Mutating a minibinder against TnpV

The target is the TnpV protein of Enterococcus faecalis.

Target sequence: MNLTYKENEDGVLIPQLAYPDNEPLGRFGTIALDRLEEKSKGRYTAMLMKGTLMTYGHQIEEKMNQRISELETLFEEQQPLTREQQMDTMTAWKIREQFRQQAIEVAMKEIIG

Starting binder sequence: SDDDPFGSEAEDQALFERFKARQFRMLTQELGMSPDEAWRMVERQIDEMVRRARAHRSGDAAARRARRQ

Co-folded model of the target and the binder:
Amino acid sequence: MNLTYKENEDGVLIPQLAYPDNEPLGRFGTIALDRLEEKSKGRYTAMLMKGTLMTYGHQIEEKMNQRISELETLFEEQQPLTREQQMDTMTAWKIREQFRQQAIEVAMKEIIG
Amino acid sequence: SDDDPFGSEAEDQALFERFKARQFRMLTQELGMSPDEAWRMVERQIDEMVRRARAHRSGDAAARRARRQ
């Protein structure tokens, strides 16, 4: 591991990490990185030094979005909207939003924990 | 799992421990710090690295949103 160092105002040598230009994380990628830091500062720091931290966050973001979509489809297949519900735009939106919130909860527990 | 594309937790933890040991040796042997001072400095170094990474991550997201407006 080849790191360069710069002294800060307190005399501490701080590794100069390269921060490649990355697309920003969404909600789930941000949560995943926060939880990785909470669970294991060592692993978080190691990934930061290796330059793989943002890639990890993006992969979790993608897995979450894909799983949420799968679960939303599954929930609607199990409980299809009635014709009256489909014709009422506000009601249909509320029901699908409930499926989405349920899907988020399940996916969060499965993927992020 | 062992097939994690980001390496094993054990390998990452070992990398982290080697980094701390290297910094500790430098601080005590080259800069003459006591062991207690050196360990506090290593922890401050790690905290600063994490803080800067979070700030970069947040600043980059804000800059990208600004470009879209």

Every structure and every effect on binding described here comes from computation, and none from experiment.

1. How does the binder mutation Asp12→Asn compare with the starting design, the first template? Result: It probably binds less well and is dropped. In the binder's first helix, Asp12 forms salt bridges with target Arg43 and Lys50. Asn still rests against target Arg43 and Ala46, but offers only a hydrogen bond to Lys50 in place of the bridges. Binder Gly7 and Glu9 also lose hold of target Arg43. In this template, the negative charge seems to help secure a basic patch.

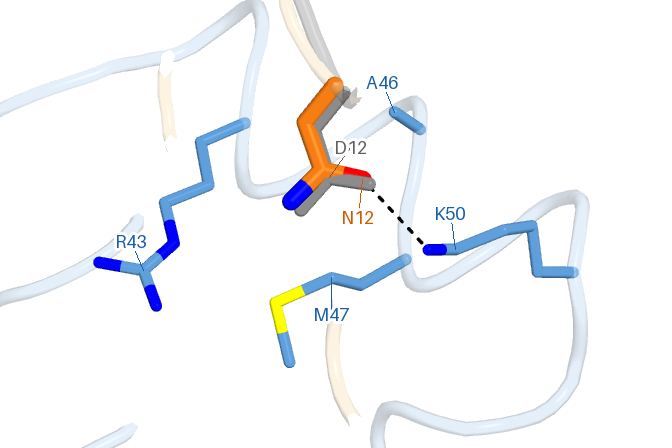
Asp12→Asn, with the old side chain in gray, the new one in orange and target Arg43, Ala46, Met47 and Lys50 in blue. The close-ups each come from a single predicted structure, whose polar contacts are dashed; the text goes by what most predictions agree on, which may be fewer bonds.

2. Is binding preserved, improved or reduced following Phe6→Tyr/Gly7→Asp/Phe19→Asn/Gln23→Lys? Result: Predicted binding is greatly reduced, and the template stands. In the template, Phe6 nestles among target Met47, Thr52, Thr55, Tyr56 and Gln59, and the Gly7 backbone hydrogen-bonds to target Arg43. Binder Phe19 covers target Leu3, Pro15 and Met49, while Gln23 bonds to target Tyr5. The candidate cannot be placed reliably, so its contacts are unknown. Disrupted aromatic packing is a plausible cause, but no single mutation can be blamed.

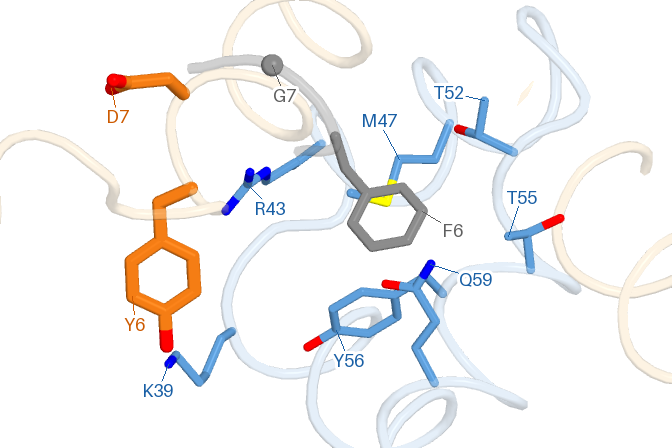
Phe6→Tyr/Gly7→Asp laid onto the template's pose, near target Arg43, Met47, Thr52 and Tyr56.

3. After Gln45→Ser/Asp47→Glu, does the binder hold the target more or less avidly? Result: Less avidly, the model suggests, so neither mutation is kept. In the second helix, Ser45 retains the hydrogen bond to the backbone of target Leu13 but loses glutamine's packing against Val12 and Leu13. Binder Asp47 pairs with target Lys41, whereas Glu only grazes it despite having the same charge. Side-chain length may matter at either site.

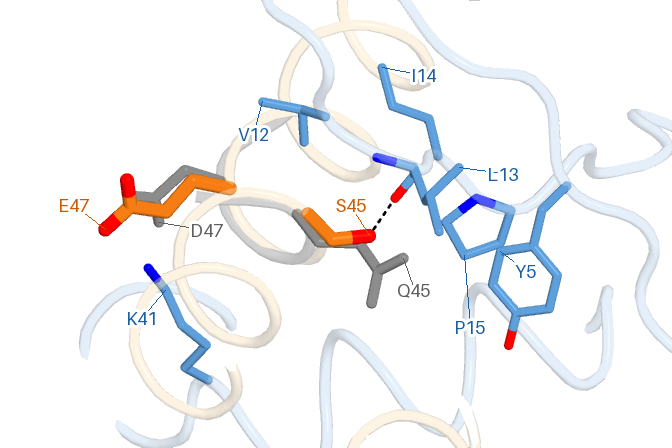
Gln45→Ser/Asp47→Glu beside target Val12, Leu13, Ile14 and Lys41.

4. Which way does affinity move with Asp4→Ser/Arg64→Tyr? Result: Predicted affinity stays about level, and the template is unchanged. Ser4, in the opening loop, gives up a salt bridge to target Arg43. Tyr64, in the third helix, still leans on target Pro24 but loses the bridge to Asp21 and the hydrogen bond to the Asn22 backbone. These outlying polar contacts appear dispensable, perhaps because water competes well for them.

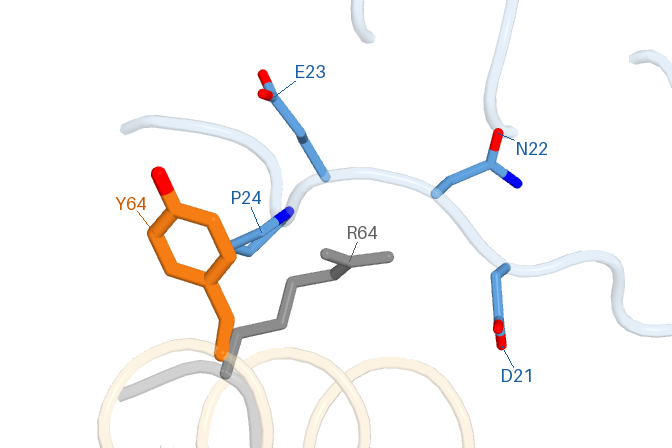
Arg64→Tyr beside target Asp21, Asn22, Glu23 and Pro24.

5. How does Phe6→Leu/Gln23→Trp/His56→Trp/Arg57→Leu fare against the template? Result: It is predicted to underperform and is set aside. Leu6 reaches only Met47 and Tyr56 in the target pocket that Phe fills. Leu57 keeps target Met54 but loses Leu33, the Asp34 salt bridge and the Tyr44 hydrogen bond. Trp23 trades target Tyr5 for Ile14, Pro15 and the Leu13 backbone, while Trp56 lies on target Tyr19 as His does. The sparser contacts of the leucines may explain the decline, though neither is tested alone.

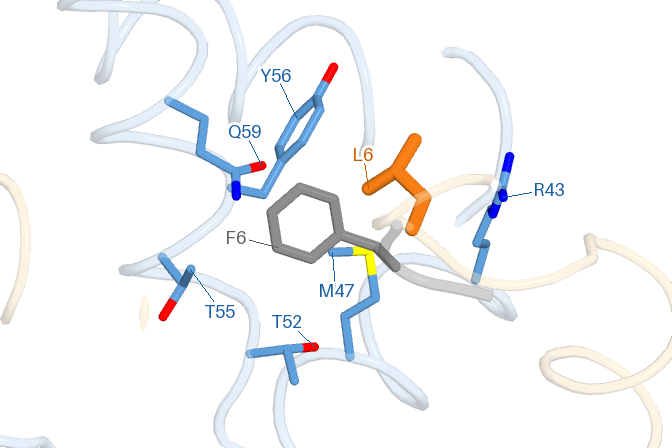
Phe6→Leu among target Met47, Thr52, Thr55, Tyr56 and Gln59.

6. Does Arg22→Gln preserve, improve or reduce binding? Result: Computed binding is roughly preserved, and the template stays. From the first helix, Arg22 only brushes target Met1 and Tyr5, and Gln makes no lasting contact. Some packing shifts elsewhere, but there appears to be little to lose at this position.

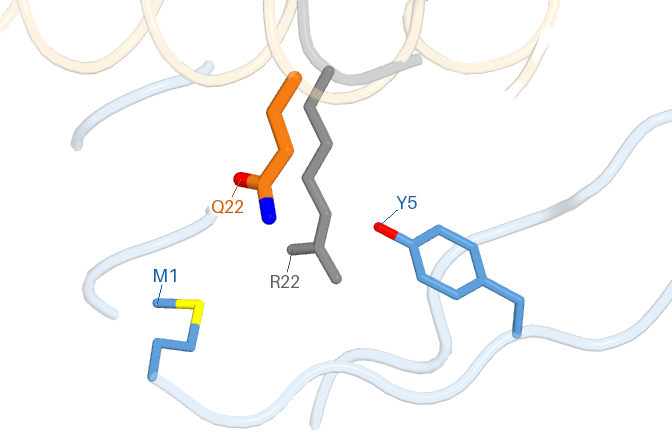
Arg22→Gln near target Met1 and Tyr5.

7. With Val50→His, is the target bound more or less avidly? Result: More avidly, by prediction, and this candidate becomes the template. Val50, in the second helix, touches only target Tyr44. His keeps that contact, lies against target Lys41 and hydrogen-bonds to target Glu37 and Thr45. Its ring can both pack and form hydrogen bonds, which likely suits this partly polar site better than valine's hydrocarbon. Elsewhere, binder Gln23 switches from target Tyr5 to the Leu13 backbone.

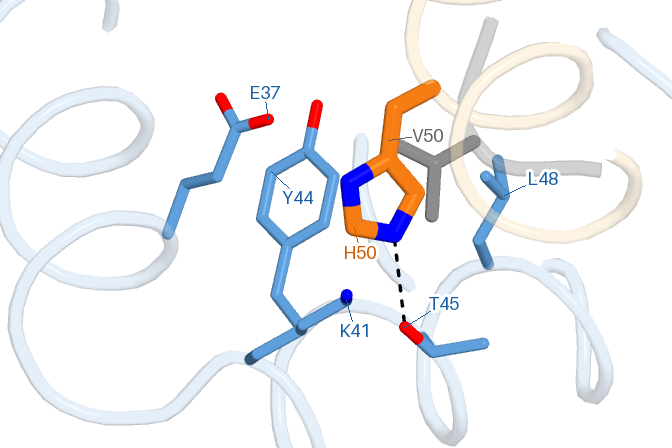
Val50→His among target Glu37, Lys41, Tyr44, Thr45 and Leu48.

8. In which direction does His56→Tyr/Arg57→Tyr/Ser58→Arg/Ala61→Pro move affinity? Result: Upward in the model, and all four mutations enter the template. Near the end of the second helix, binder Tyr56 keeps target Tyr19 and adds Met54 and a hydrogen bond to the Pro20 backbone. Tyr57 settles against target Leu25, Thr30, Leu33 and Met54, bonds to Asp34 and Tyr44, and pairs backbone to backbone with Leu25. Arg58 takes over the salt bridge to target Asp34 from the former Arg57, while position 61 stays clear of the target. The gain plausibly comes from broader packing with the charge pairing retained, though the shares are unresolved.

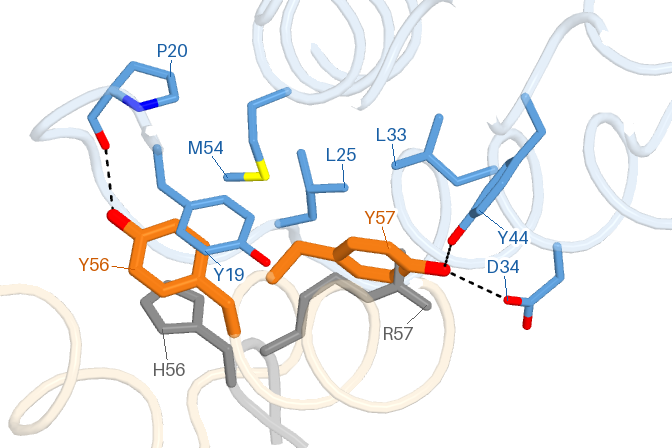
His56→Tyr/Arg57→Tyr among target Tyr19, Pro20, Leu25, Leu33, Asp34, Tyr44 and Met54.

9. How does Tyr57→Arg affect the binder compared with the template? Result: It is expected to bind less well, so Tyr57 remains. Arg forms salt bridges with target Asp34 and Glu37 and keeps much of the packing, but loses Thr30 and the backbone pairing with Leu25. This lone reversal shows that Tyr57 contributes to the prediction. Its ring may seat the helix end against the target's loop in a way that added salt bridges cannot replace.

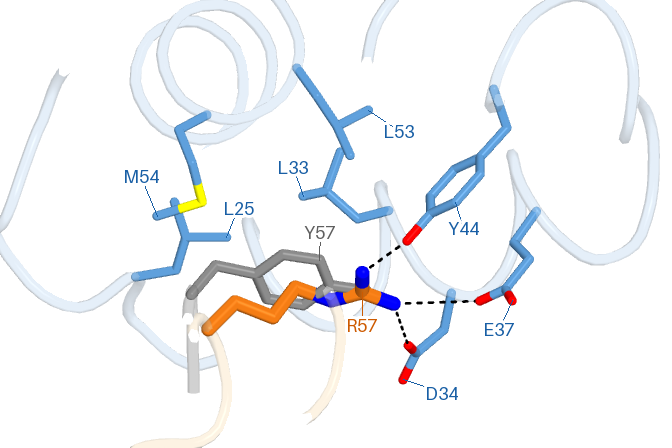
Tyr57→Arg among target Leu25, Leu33, Asp34, Glu37, Tyr44 and Met54.

10. Is binding preserved, improved or reduced by Arg22→Ile/Arg52→Lys? Result: It is predicted to be about preserved, and the template is retained. Ile22 drops arginine's contact with target Tyr5, while Lys52, like Arg, merely skims target Tyr19. Both positions seem peripheral. Binder Tyr57 also loses its contacts with target Thr30 and Asp34, suggesting that its value lies elsewhere.

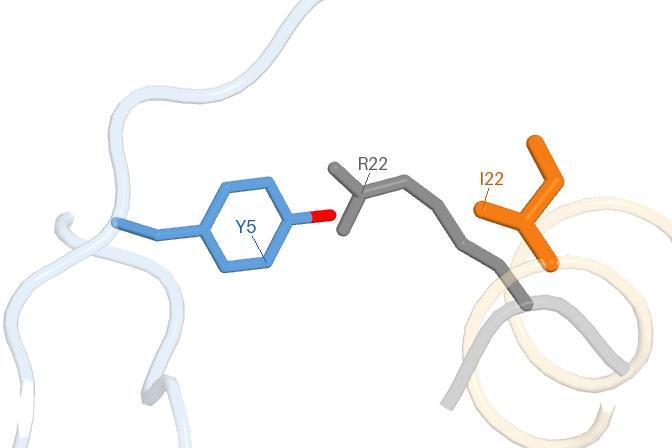
Arg22→Ile near target Tyr5.

11. After Phe6→Arg/Met49→Pro/Arg58→Glu/Arg64→Gln, is binding more or less avid? Result: Far less avid, as modelled, and the candidate is discarded. No dependable bound structure emerges, so any explanation rests on the old contacts. Arg6 would put a charge into phenylalanine's pocket, and Glu58 would face the like charge of target Asp34. Binder Met49 lies on target Pro15, Leu17, Leu48 and Met49, and proline there could both remove packing and kink the second helix. Gln64 replaces a residue touching target Asn22 and Pro24. Several of these changes could contribute.

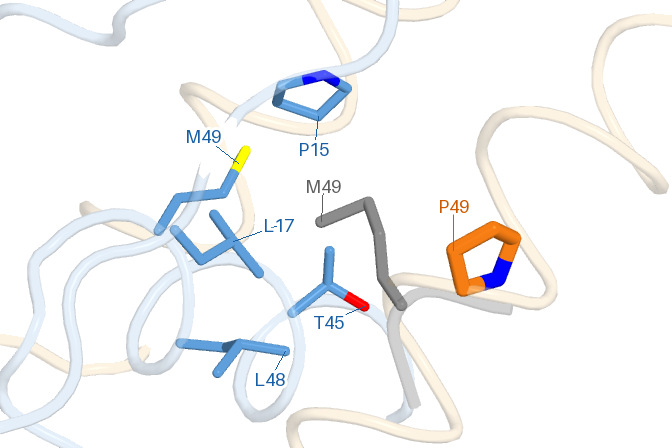
Binder Met49→Pro laid onto the template's pose, near target Pro15, Leu17, Leu48 and Met49.

12. Where does affinity go with Asp12→Pro/Leu31→Arg? Result: Computed affinity falls, and the template stands. Pro12 still touches target Arg43 but cannot form salt bridges with it or Lys50. Binder Phe6 also slips away from target Thr52, Thr55 and Tyr56, perhaps because proline distorts the start of the first helix. At that helix's other end, Arg31 exchanges target Gly11 and Val12 for Leu13, so the cost may be shared.

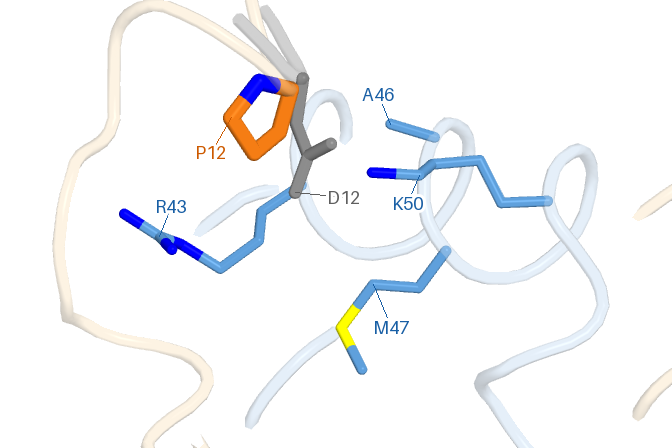
Asp12→Pro beside target Arg43, Ala46, Met47 and Lys50.

13. How does Met49→Phe/Arg54→Lys/Tyr56→Trp/Tyr57→Trp compare with the template? Result: It probably underperforms in the modelled complex and is not kept. Phe49 gains target Ile14 but leaves target Leu48 and Met49, while Lys54 maintains the bridge to target Glu37. Trp56 loses target Met54 and the bond to Pro20. Trp57 keeps its packing but loses the hydrogen bonds to target Leu25 and Asp34. Larger rings apparently fail to reproduce the template's fit, although their separate effects are unknown.

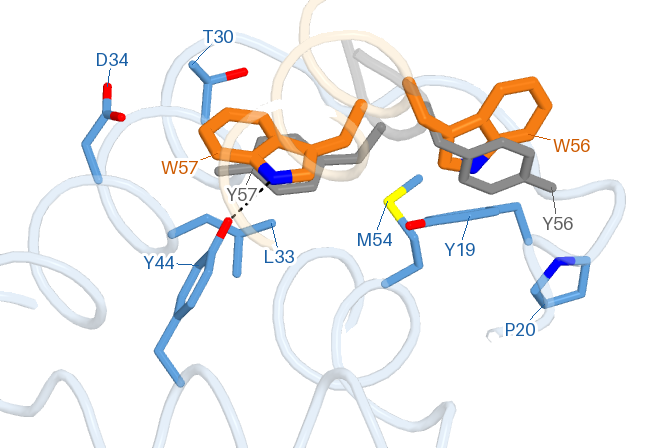
Binder Tyr56→Trp/Tyr57→Trp among target Tyr19, Pro20, Leu33, Asp34, Tyr44 and Met54.

14. Following Arg67→Ala, is binding preserved, improved or reduced? Result: Essentially preserved, by computation, and the template keeps Arg67. Ala, in the third helix, still touches target Tyr19 but loses the packing and salt bridge with Asp21. Meanwhile, binder Tyr56 gains a hydrogen bond to target Asn22, and Arg64 reaches target Glu23. These may compensate, or, as candidate 4 suggests, pairing with target Asp21 may be worth little.

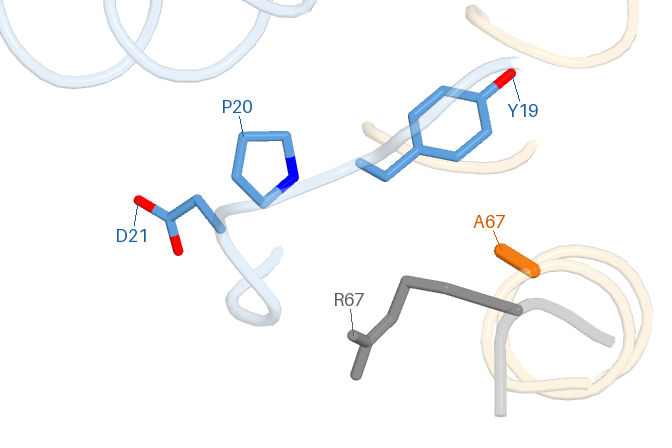
Arg67→Ala beside target Tyr19, Pro20 and Asp21.

15. Does Glu9→Asp/Gln13→Tyr/Gln23→Leu/Arg58→Leu make binding more or less avid? Result: Less avid, the prediction indicates, so the template is unchanged. Asp9 gains a salt bridge to target Arg43, and Tyr13 loses glutamine's already faint contacts. Leu23 cannot hydrogen-bond to the backbone of target Leu13. Leu58 trades the bridge to target Asp34 for packing against Thr30, though binder Arg54 picks up that bridge. Placing leucines where polar groups have partners may account for the loss.

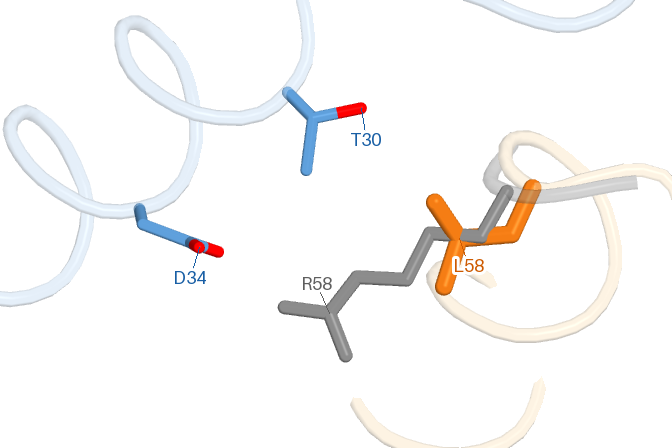
Arg58→Leu beside target Thr30 and Asp34.

16. Which way does Arg22→Gln/Gln23→Glu shift affinity? Result: Predicted affinity rises, and both mutations join the template. Gln22 leaves target Tyr5 and hydrogen-bonds to the Met1 backbone. Glu23 leaves target Leu13 to lie against and hydrogen-bond with Tyr5, whose hydroxyl is a good partner for a carboxylate. Since Arg22→Gln alone is neutral in candidate 6, Glu23 or the combination may be responsible, but that comparison involves a different template.

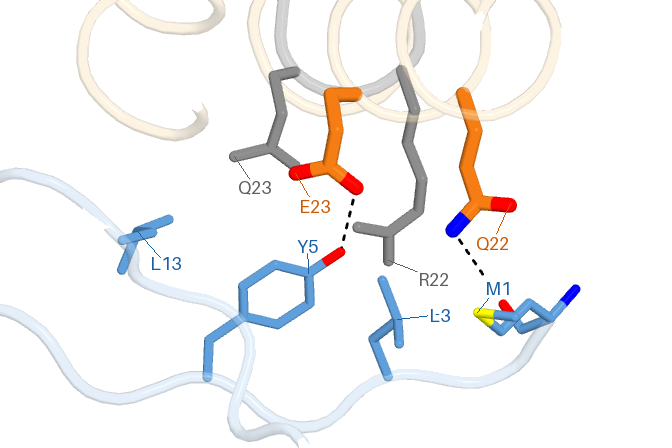
Arg22→Gln/Gln23→Glu near target Met1, Leu3, Tyr5 and Leu13.

17. How does Asp12→Asn/Glu43→Asp measure up to the template? Result: It is predicted to roughly match it and is not adopted. Asn12 again replaces the salt bridges to target Arg43 and Lys50 with a hydrogen bond to Lys50, and binder Asp43 loses a marginal contact with target Lys41. The contacts do not clearly explain the difference from candidate 1. The importance of this charge may depend on the rest of the binder.

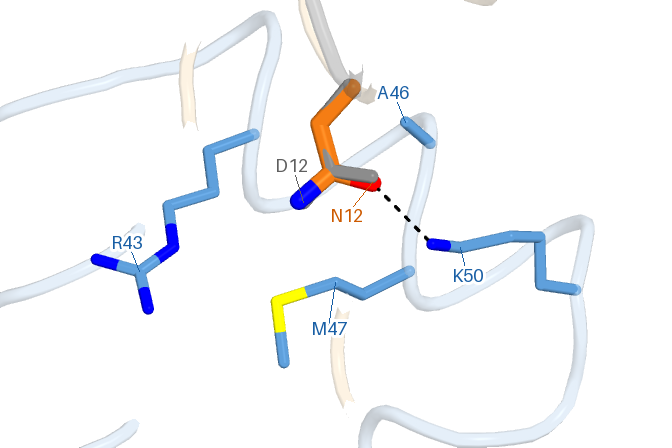
Asp12→Asn beside target Arg43, Ala46, Met47 and Lys50.

The best design is candidate 16, which differs from the start by Arg22→Gln/Gln23→Glu/Val50→His/His56→Tyr/Arg57→Tyr/Ser58→Arg/Ala61→Pro. It is predicted to bind far better than the starting design, and its interface is modelled with confidence.

Final binder sequence: SDDDPFGSEAEDQALFERFKAQEFRMLTQELGMSPDEAWRMVERQIDEMHRRARAYYRGDPAARRARRQ

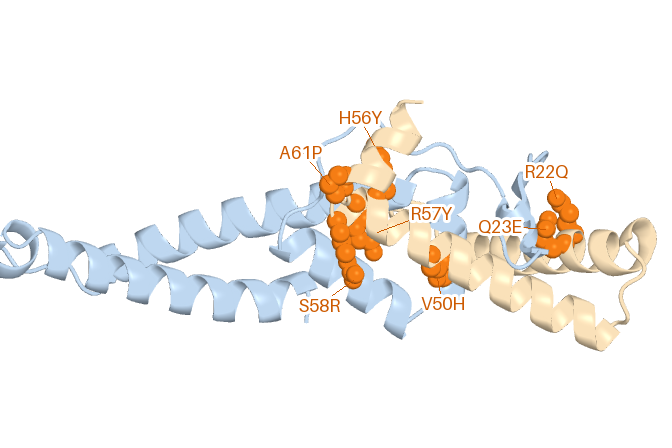
The whole final complex, with the target in pale blue, the binder in pale orange and side chains that differ from the start as orange spheres.

Against TnpV, the predictions favor side chains that combine packing with hydrogen bonding. The clearest cases are binder His50, among target Glu37, Lys41, Tyr44 and Thr45, and binder Tyr57, against target Leu25, Leu33, Tyr44 and Met54. Grouped mutations also support binder Tyr56 by target Tyr19 and Pro20, a positive residue facing target Asp34, and the Gln22 and Glu23 pair by target Met1 and Tyr5.

They also favor keeping the binder's hydrophobic contacts, again on evidence from grouped mutations: Phe6 in the pocket around target Met47, and Phe19 and Met49 over target Pro15 and Met49. Binder Gln45 suits the target strand at Val12 and Leu13, and Asp12 is the safer choice opposite target Arg43 and Lys50, although Asn is tolerated in one setting. Binder positions 4, 52, 64 and 67 appear forgiving. The predictions argue against prolines at helical positions 12 and 49, smaller or charged replacements for Phe6, and tryptophans in place of the paired tyrosines.